Designing a minibinder against the bS18 acetyltransferase

The site posed a mixed chemical problem: aromatic side chains that need covering lay among charged groups and exposed backbone, which need new polar partners once water is displaced. The target was [ribosomal protein bS18]-alanine N-acetyltransferase from Bacillota, and the binder was a 91-residue minibinder. Every structure and outcome here was computed, and nothing was measured experimentally.

Target sequence: MMKIIIRPMEQGDIDDIVKVENNSFSTPWSREAFTKELSNPMALYLCVVYEEHVIGYAGLWKIYDEGHITNVAILSTFRGHGISKLLMKDMIEMSIENNINRLTLEVRESNLVALNLYTKLGFENCGKRPKYYSNPTEDAIIMWKELGNEAS

Starting binder: MRRVRARFISPDGEIYARAELFEDEDGRLVLRLLDNPAAIASDDAVYPAWVPDEDGWERLYHAEVEAEEDEDGEPVRVTVRLNPAGRAADR

Co-folded model of the target and the binder:
């Protein structure tokens, strides 16, 4: 049984975050980009901690009353254990606490597992962005969730 | 090289800048700003950027700003390295 903690991202997490990022994406954000996110007043980031190490993260930008989810990443060896569901539930709760009225995200059209998860969490398919992703080229599904009357 | 009108979001509002979009030597997308260098270079919190693709759809990036300054500290060349956002690696 994995015992994880989900909490706000901190300066001491950045080394682990960079490892998760490099494991997860072919065009990773730099260490400097994450350092700037910690001082960005529009940014809200959560880390997944297992045995004192960060094994995942998610974040958003609050733009007016909207939360634009930037990335969701779980270290590959820790995937398949329902961690992203817990992380997304905490992202939703944090958003409500921060007066965000609606959330949006992008997801690969072929990622049926994530699409199903987000639908069960109350996100709705609202369209798509052609050729948004590369390696391989793929459309993104745009999803929105209203939070104004949400009791999560 | 493609010319675009990028939209940068700061705590003080939206900043539009015309730019040339290209790939650097490492394959990263880069904007070379054609206008508004002082507004972009002076704003610590210019992180979200929506940049139109070839079909006019906006794509979300984290903007890493780099400014060259003149002898008076005024920005004379601003480049922006674009990190893709809207990504999931969780399953």

In the starting model, the binder's strands lay against target residues including Trp29, Met42 and Trp61, while its C-terminal tail ran along the target backbone at Thr70 and Val72. Each mutation was made on the current lead, the best design up to that point.

Trial 1. Ala85→Gln changed the start of the binder's tail, where alanine touched target Trp61 and Thr70 and its backbone hydrogen-bonded to Tyr132. The mutation was predicted to be deleterious. Glutamine kept these partners and added a backbone bond to target Tyr133, but the binder shifted, and its Pro84 and Arg87 lost backbone bonds to target Trp29 and Thr70. The longer side chain probably displaced its neighbours.

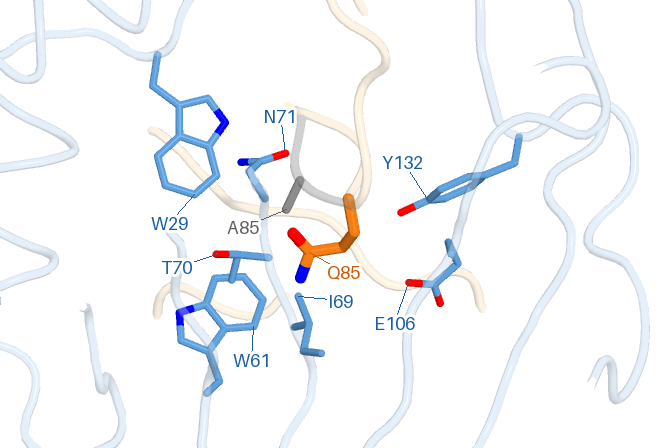
Ala85→Gln, with the old side chain gray, the new one orange, and target residues including Trp61, Thr70 and Tyr132 blue. Here and below, any dashes link polar atoms that lie close in one sampled model; the description keeps to bonds found in a majority of the models.

Trial 2. Arg59→Lys exchanged one cation for another on binder strand 5, where arginine lay against target Tyr132 and hydrogen-bonded to the backbone of Pro130 and Tyr132. This was predicted to stabilize the complex, and the variant became the current lead. Lysine stayed against target Tyr132 but bonded to the backbone of Lys131 instead, a partner that its compact amine may have reached more comfortably.

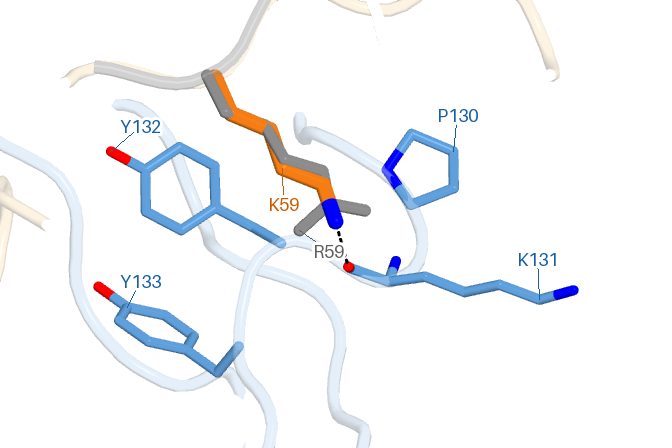
Arg59→Lys beside target Pro130, Lys131 and Tyr132.

Trial 3. Val46→Gln replaced a residue on binder strand 4 that rested against target Lys36 and Asn40. It was predicted to destabilize the complex. Glutamine still touched Lys36, and its backbone bonded to Asn40, but binder His62 lost its hydrogen bond to target Glu37 and binder Pro48 left target Ile63. Such losses apparently outweighed the new bond.

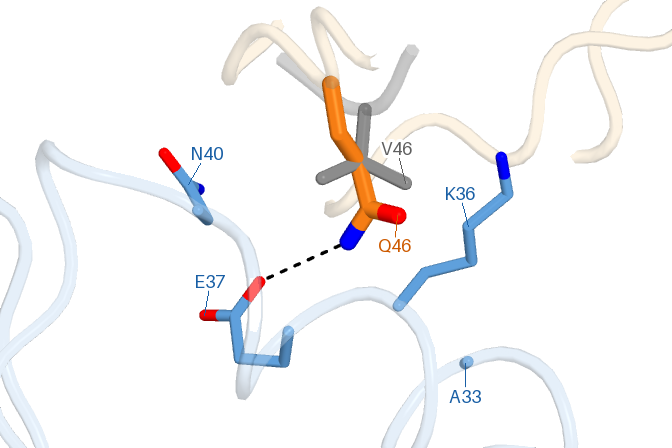
Val46→Gln near target Lys36, Glu37 and Asn40.

Trial 4. Lys59→Met removed the binder amine that bonded to the backbone of target Lys131, leaving a side chain of similar shape. The predicted effect was strongly deleterious. Methionine made contact with target Arg129 and Tyr132 but could not donate the hydrogen bond, and binder Trp57 came away from target Pro130. Since arginine and lysine both bonded to this loop, a positively charged donor seemed to matter here.

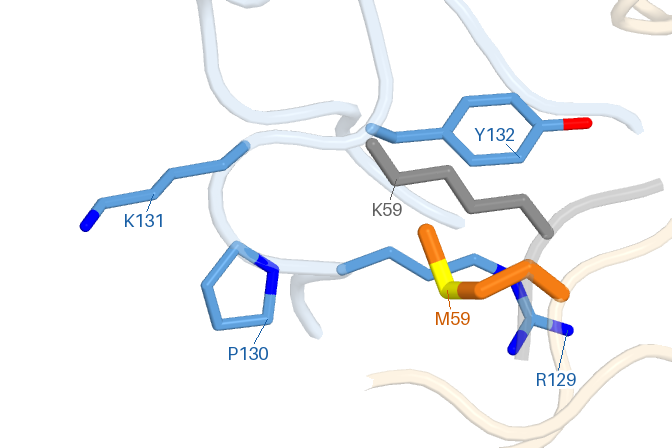
Lys59→Met with target Arg129, Pro130, Lys131 and Tyr132.

Trial 5. Trp57→Met altered binder strand 5, where the indole covered target Arg129 and Pro130. The complex was predicted to be destabilized. Methionine reached only Pro130, and binder Trp50 lost contact with target Ile63 and His68. A flexible chain probably covered this surface less well than a broad ring.

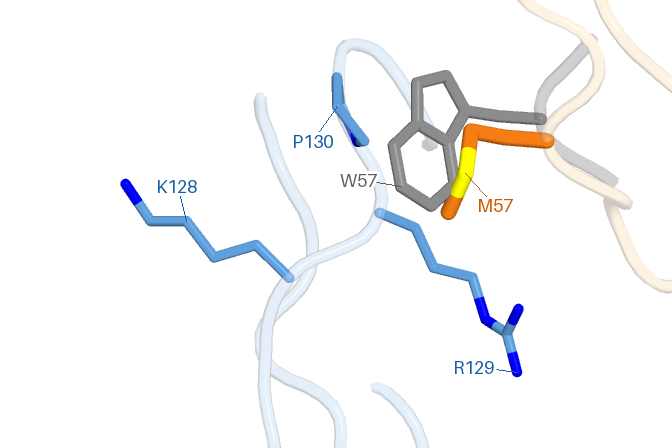
Trp57→Met beside target Lys128, Arg129 and Pro130.

Trial 6. Asp90→Tyr put a ring near the tip of the binder's tail, where aspartate only grazed target Arg108 in the current lead. It was predicted to be neutral and was not kept. Tyrosine merely brushed target Val72 and Asn111, although binder Ala88 gained a backbone bond to target Glu106. Neither side chain appeared engaged enough to matter much.

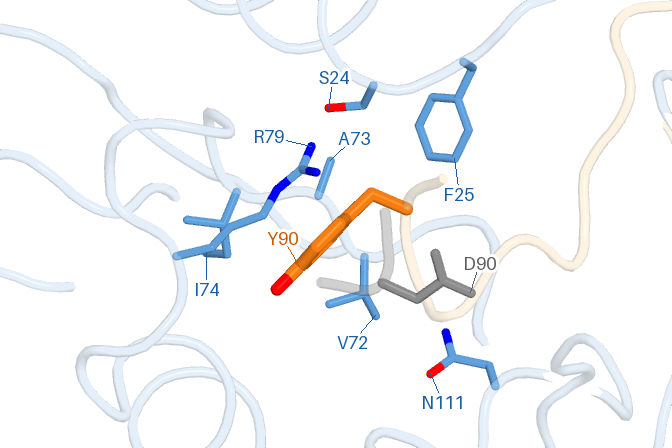
Asp90→Tyr among target Phe25, Val72, Arg79 and Asn111.

Trial 7. Ala89→Gly took the methyl from a binder tail residue that touched target Ser24 and Phe25 and paired with the backbone of Val72. The mutation was predicted to be beneficial and joined Lys59 in the current lead. The tail rearranged: Gly89 paired with the backbone of target Arg108 and bonded to Asn111, while binder Ala88 settled against target Leu105 and paired with Glu106. Glycine's backbone freedom plausibly eased this route, although binder Trp50 and His62 lost some contacts.

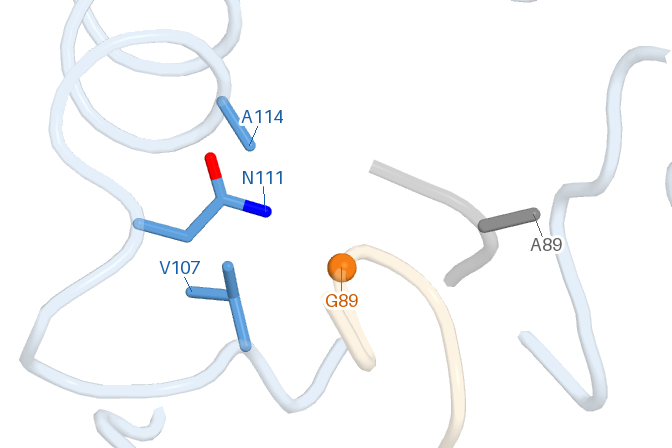
Ala89→Gly, with the old binder superimposed on the new pose, near target Val107, Asn111 and Ala114.

Trial 8. Ala88→Gly trimmed the adjacent binder residue, which touched target Leu105 and Tyr118 and made backbone bonds to Glu106 and Tyr118. The prediction was neutral, and alanine stayed. Glycine gave up the packing but kept the bonds, and binder Gly89 also paired with target Glu106. Either the methyl contributed little or the extra bond compensated.

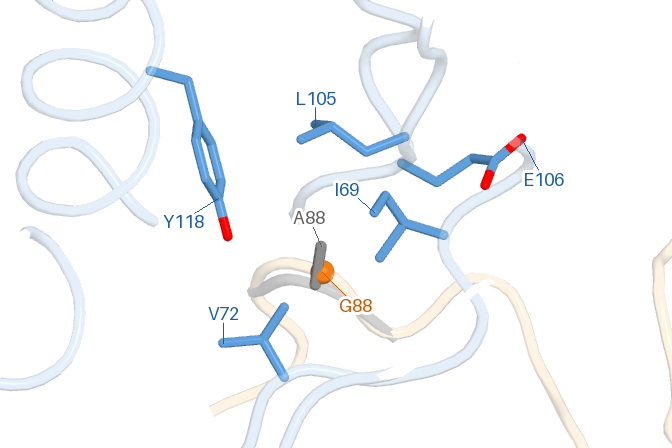
Ala88→Gly beside target Leu105, Glu106 and Tyr118.

Trial 9. Gly89→Trp placed a large ring where the binder's backbone bonded to target Arg108 and Asn111. This was predicted to be neutral, so glycine was retained. Tryptophan kept the Asn111 bond, paired with the backbone of target Val72 and spread across Ser24, Val72, Ala73, Arg79 and Ser84. That broad contact may have offset the loss of the Arg108 pairing and of binder Ala88's contact with target Leu105.

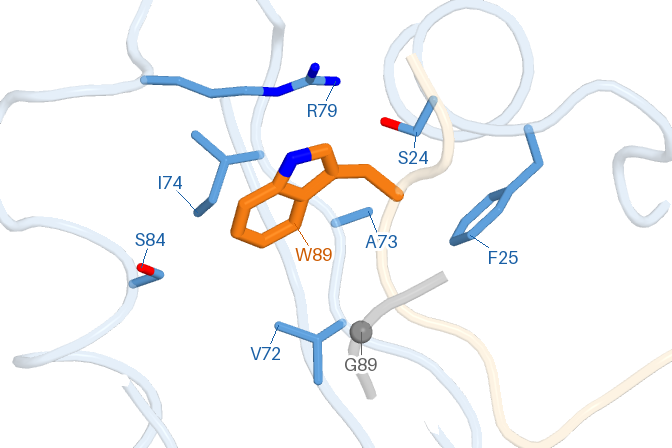
Gly89→Trp, with the old binder overlaid on the new pose, among target Ser24, Val72, Arg79 and Ser84.

Trial 10. Ser10→Val changed a binder loop residue that made only glancing contact with target Met42. It was predicted to stabilize the complex and was carried forward. Valine had no persistent target partner, though binder His62 regained its hydrogen bond to target Glu37. The local contacts did not explain the gain, which may have been indirect.

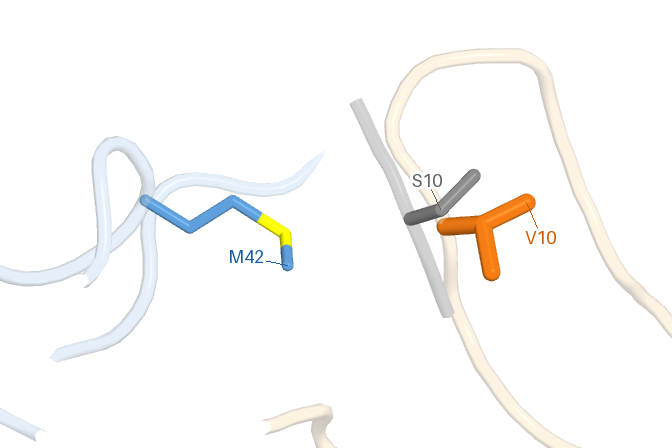
Ser10→Val with target Met42.

Trial 11. Arg87→Tyr replaced a binder tail residue that formed a salt bridge with target Glu21, lay against Phe25 and Trp29, and hydrogen-bonded to Asn71 and the backbone of Thr27. It was predicted to destabilize the complex severely. Tyrosine preserved the backbone pairing with target Thr70 and Val72 and touched Phe25, Asn71 and Tyr133, but the salt bridge and side-chain hydrogen bonds vanished. A pocket combining an acid with aromatic rings probably suited guanidinium far better than a neutral phenol.

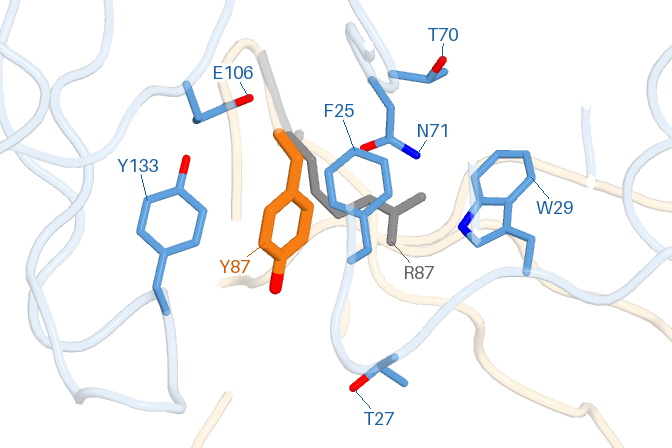
Arg87→Tyr among target Phe25, Trp29, Asn71 and Tyr133.

Trial 12. Gly89→Val introduced a branched side chain where the binder's backbone met target Arg108 and Asn111. This mutation was predicted to be deleterious. Valine paired with target Val72 instead and touched Ala73 and Arg79, while binder Ala88 lost its hold on target Leu105, Glu106 and Tyr118. Like alanine, valine lacked the Asn111 bond, and it seemed to redirect the tail without tryptophan's compensating surface.

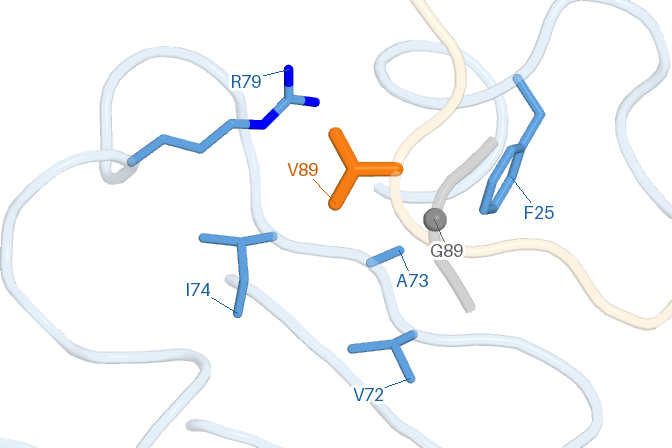
Gly89→Val, with the old binder superimposed on the new pose, near target Val72, Ala73 and Arg79.

Trial 13. Asn83→Val removed an amide from binder strand 6, where it lay against target Trp29. A large destabilization was predicted. Valine still touched Trp29, so the direct contact offered no explanation. Farther away, binder Val46, Leu60 and His62 lost contacts with target Asn40, Tyr132 and Glu37, respectively, suggesting that asparagine helped position the binder.

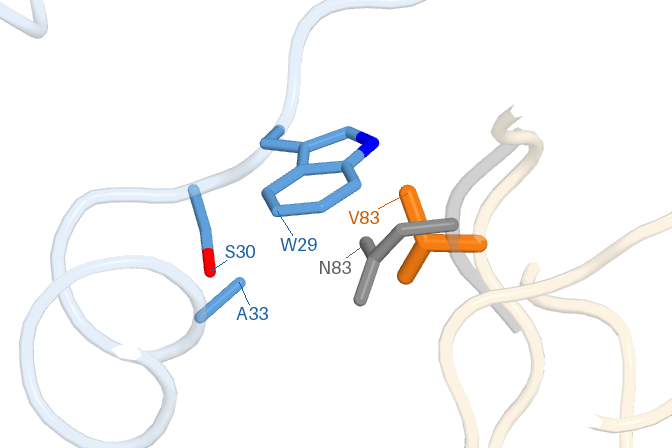
Asn83→Val beside target Trp29, Ser30 and Ala33.

Trial 14. Ile9→Gln put a polar group on binder strand 1, where isoleucine touched target Ile63. The effect was predicted to be neutral, leaving the current lead unchanged. Glutamine maintained that contact, presumably through its methylenes, so the position did not appear to demand a strictly hydrophobic residue.

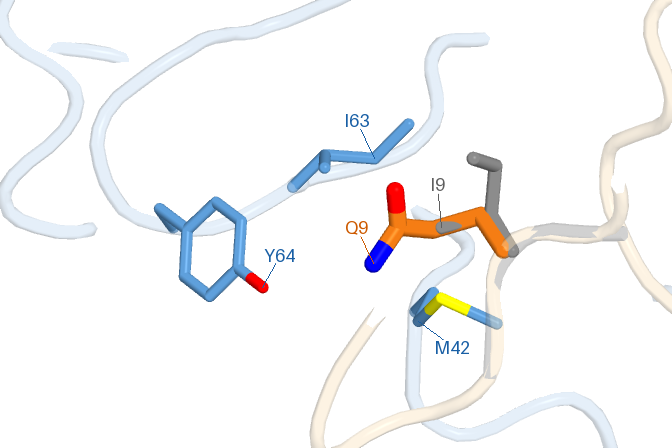
Ile9→Gln near target Met42, Ile63 and Tyr64.

Trial 15. Ala85→Met lengthened the binder side chain resting on target Trp61, at a position whose backbone bonded to Tyr132. It was predicted to be strongly deleterious. Methionine added contacts with target His68, Thr70 and Tyr133, but the binder moved, and its Asp55 lost a salt bridge to target Lys131. Glutamine had also shifted the pose, which pointed to size more than polarity.

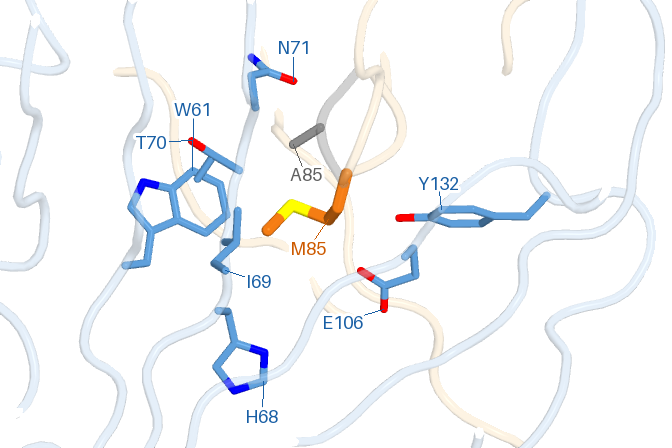
Ala85→Met among target Trp61, His68, Thr70 and Tyr132.

Trial 16. Gly86→Ser added a side chain where the binder's tail paired with the backbone of target Thr70 and bonded to Tyr133. The change was predicted to destabilize the complex. Serine kept those bonds and added others to target Glu106 and Tyr132, but binder Lys59, Ala85 and Ala88 lost theirs to target Lys131, Tyr132 and Glu106, respectively. The hydroxyl probably crowded or competed with an existing network.

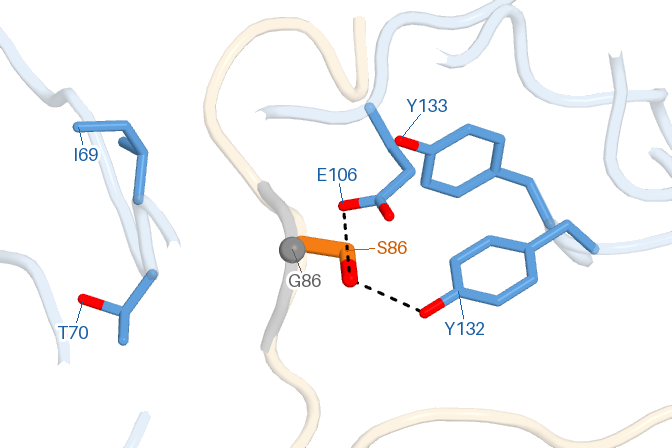
Gly86→Ser beside target Thr70, Glu106, Tyr132 and Tyr133.

The best design overall carried Ser10→Val/Arg59→Lys/Ala89→Gly. It was predicted to form a much more favorable complex than the starting binder, with a confidently modelled interface.

Final binder: MRRVRARFIVPDGEIYARAELFEDEDGRLVLRLLDNPAAIASDDAVYPAWVPDEDGWEKLYHAEVEAEEDEDGEPVRVTVRLNPAGRAGDR

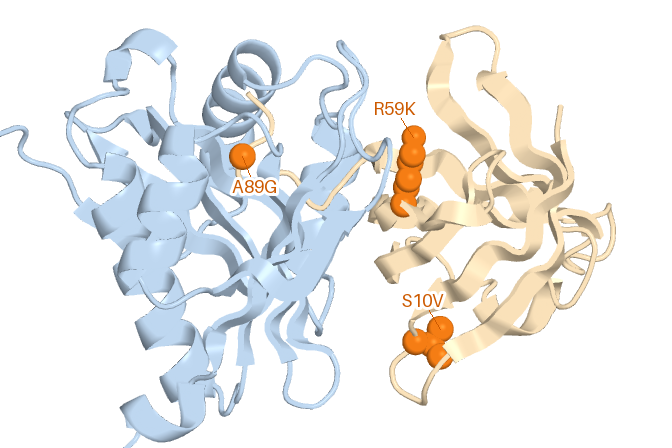
The final complex, with the target pale blue, the binder pale orange and side chains that differ from the start as orange spheres.

The predictions favored a binder whose tail paired with the target backbone at Thr70, Val72, Glu106 and Arg108, anchored by binder Arg87 among target Glu21, Phe25 and Trp29. Around that anchor they favored small binder residues: alanine at 85, glycine at 86, alanine or glycine at 88, and glycine at 89, where tryptophan did about as well through different contacts. On the binder's body they preferred Lys59 as a donor to the target backbone, Trp57 over target Pro130, Val46 against target Lys36 and Asn40, and, for less evident reasons, Asn83 and Val10. Binder positions 9 and 90 tolerated the substitutions tried. The changes to avoid, by these predictions, were removing the cation at 59 or 87, enlarging 85 or 86, and placing valine at 83 or 89. A new local contact was often a poor trade when established contacts elsewhere were lost.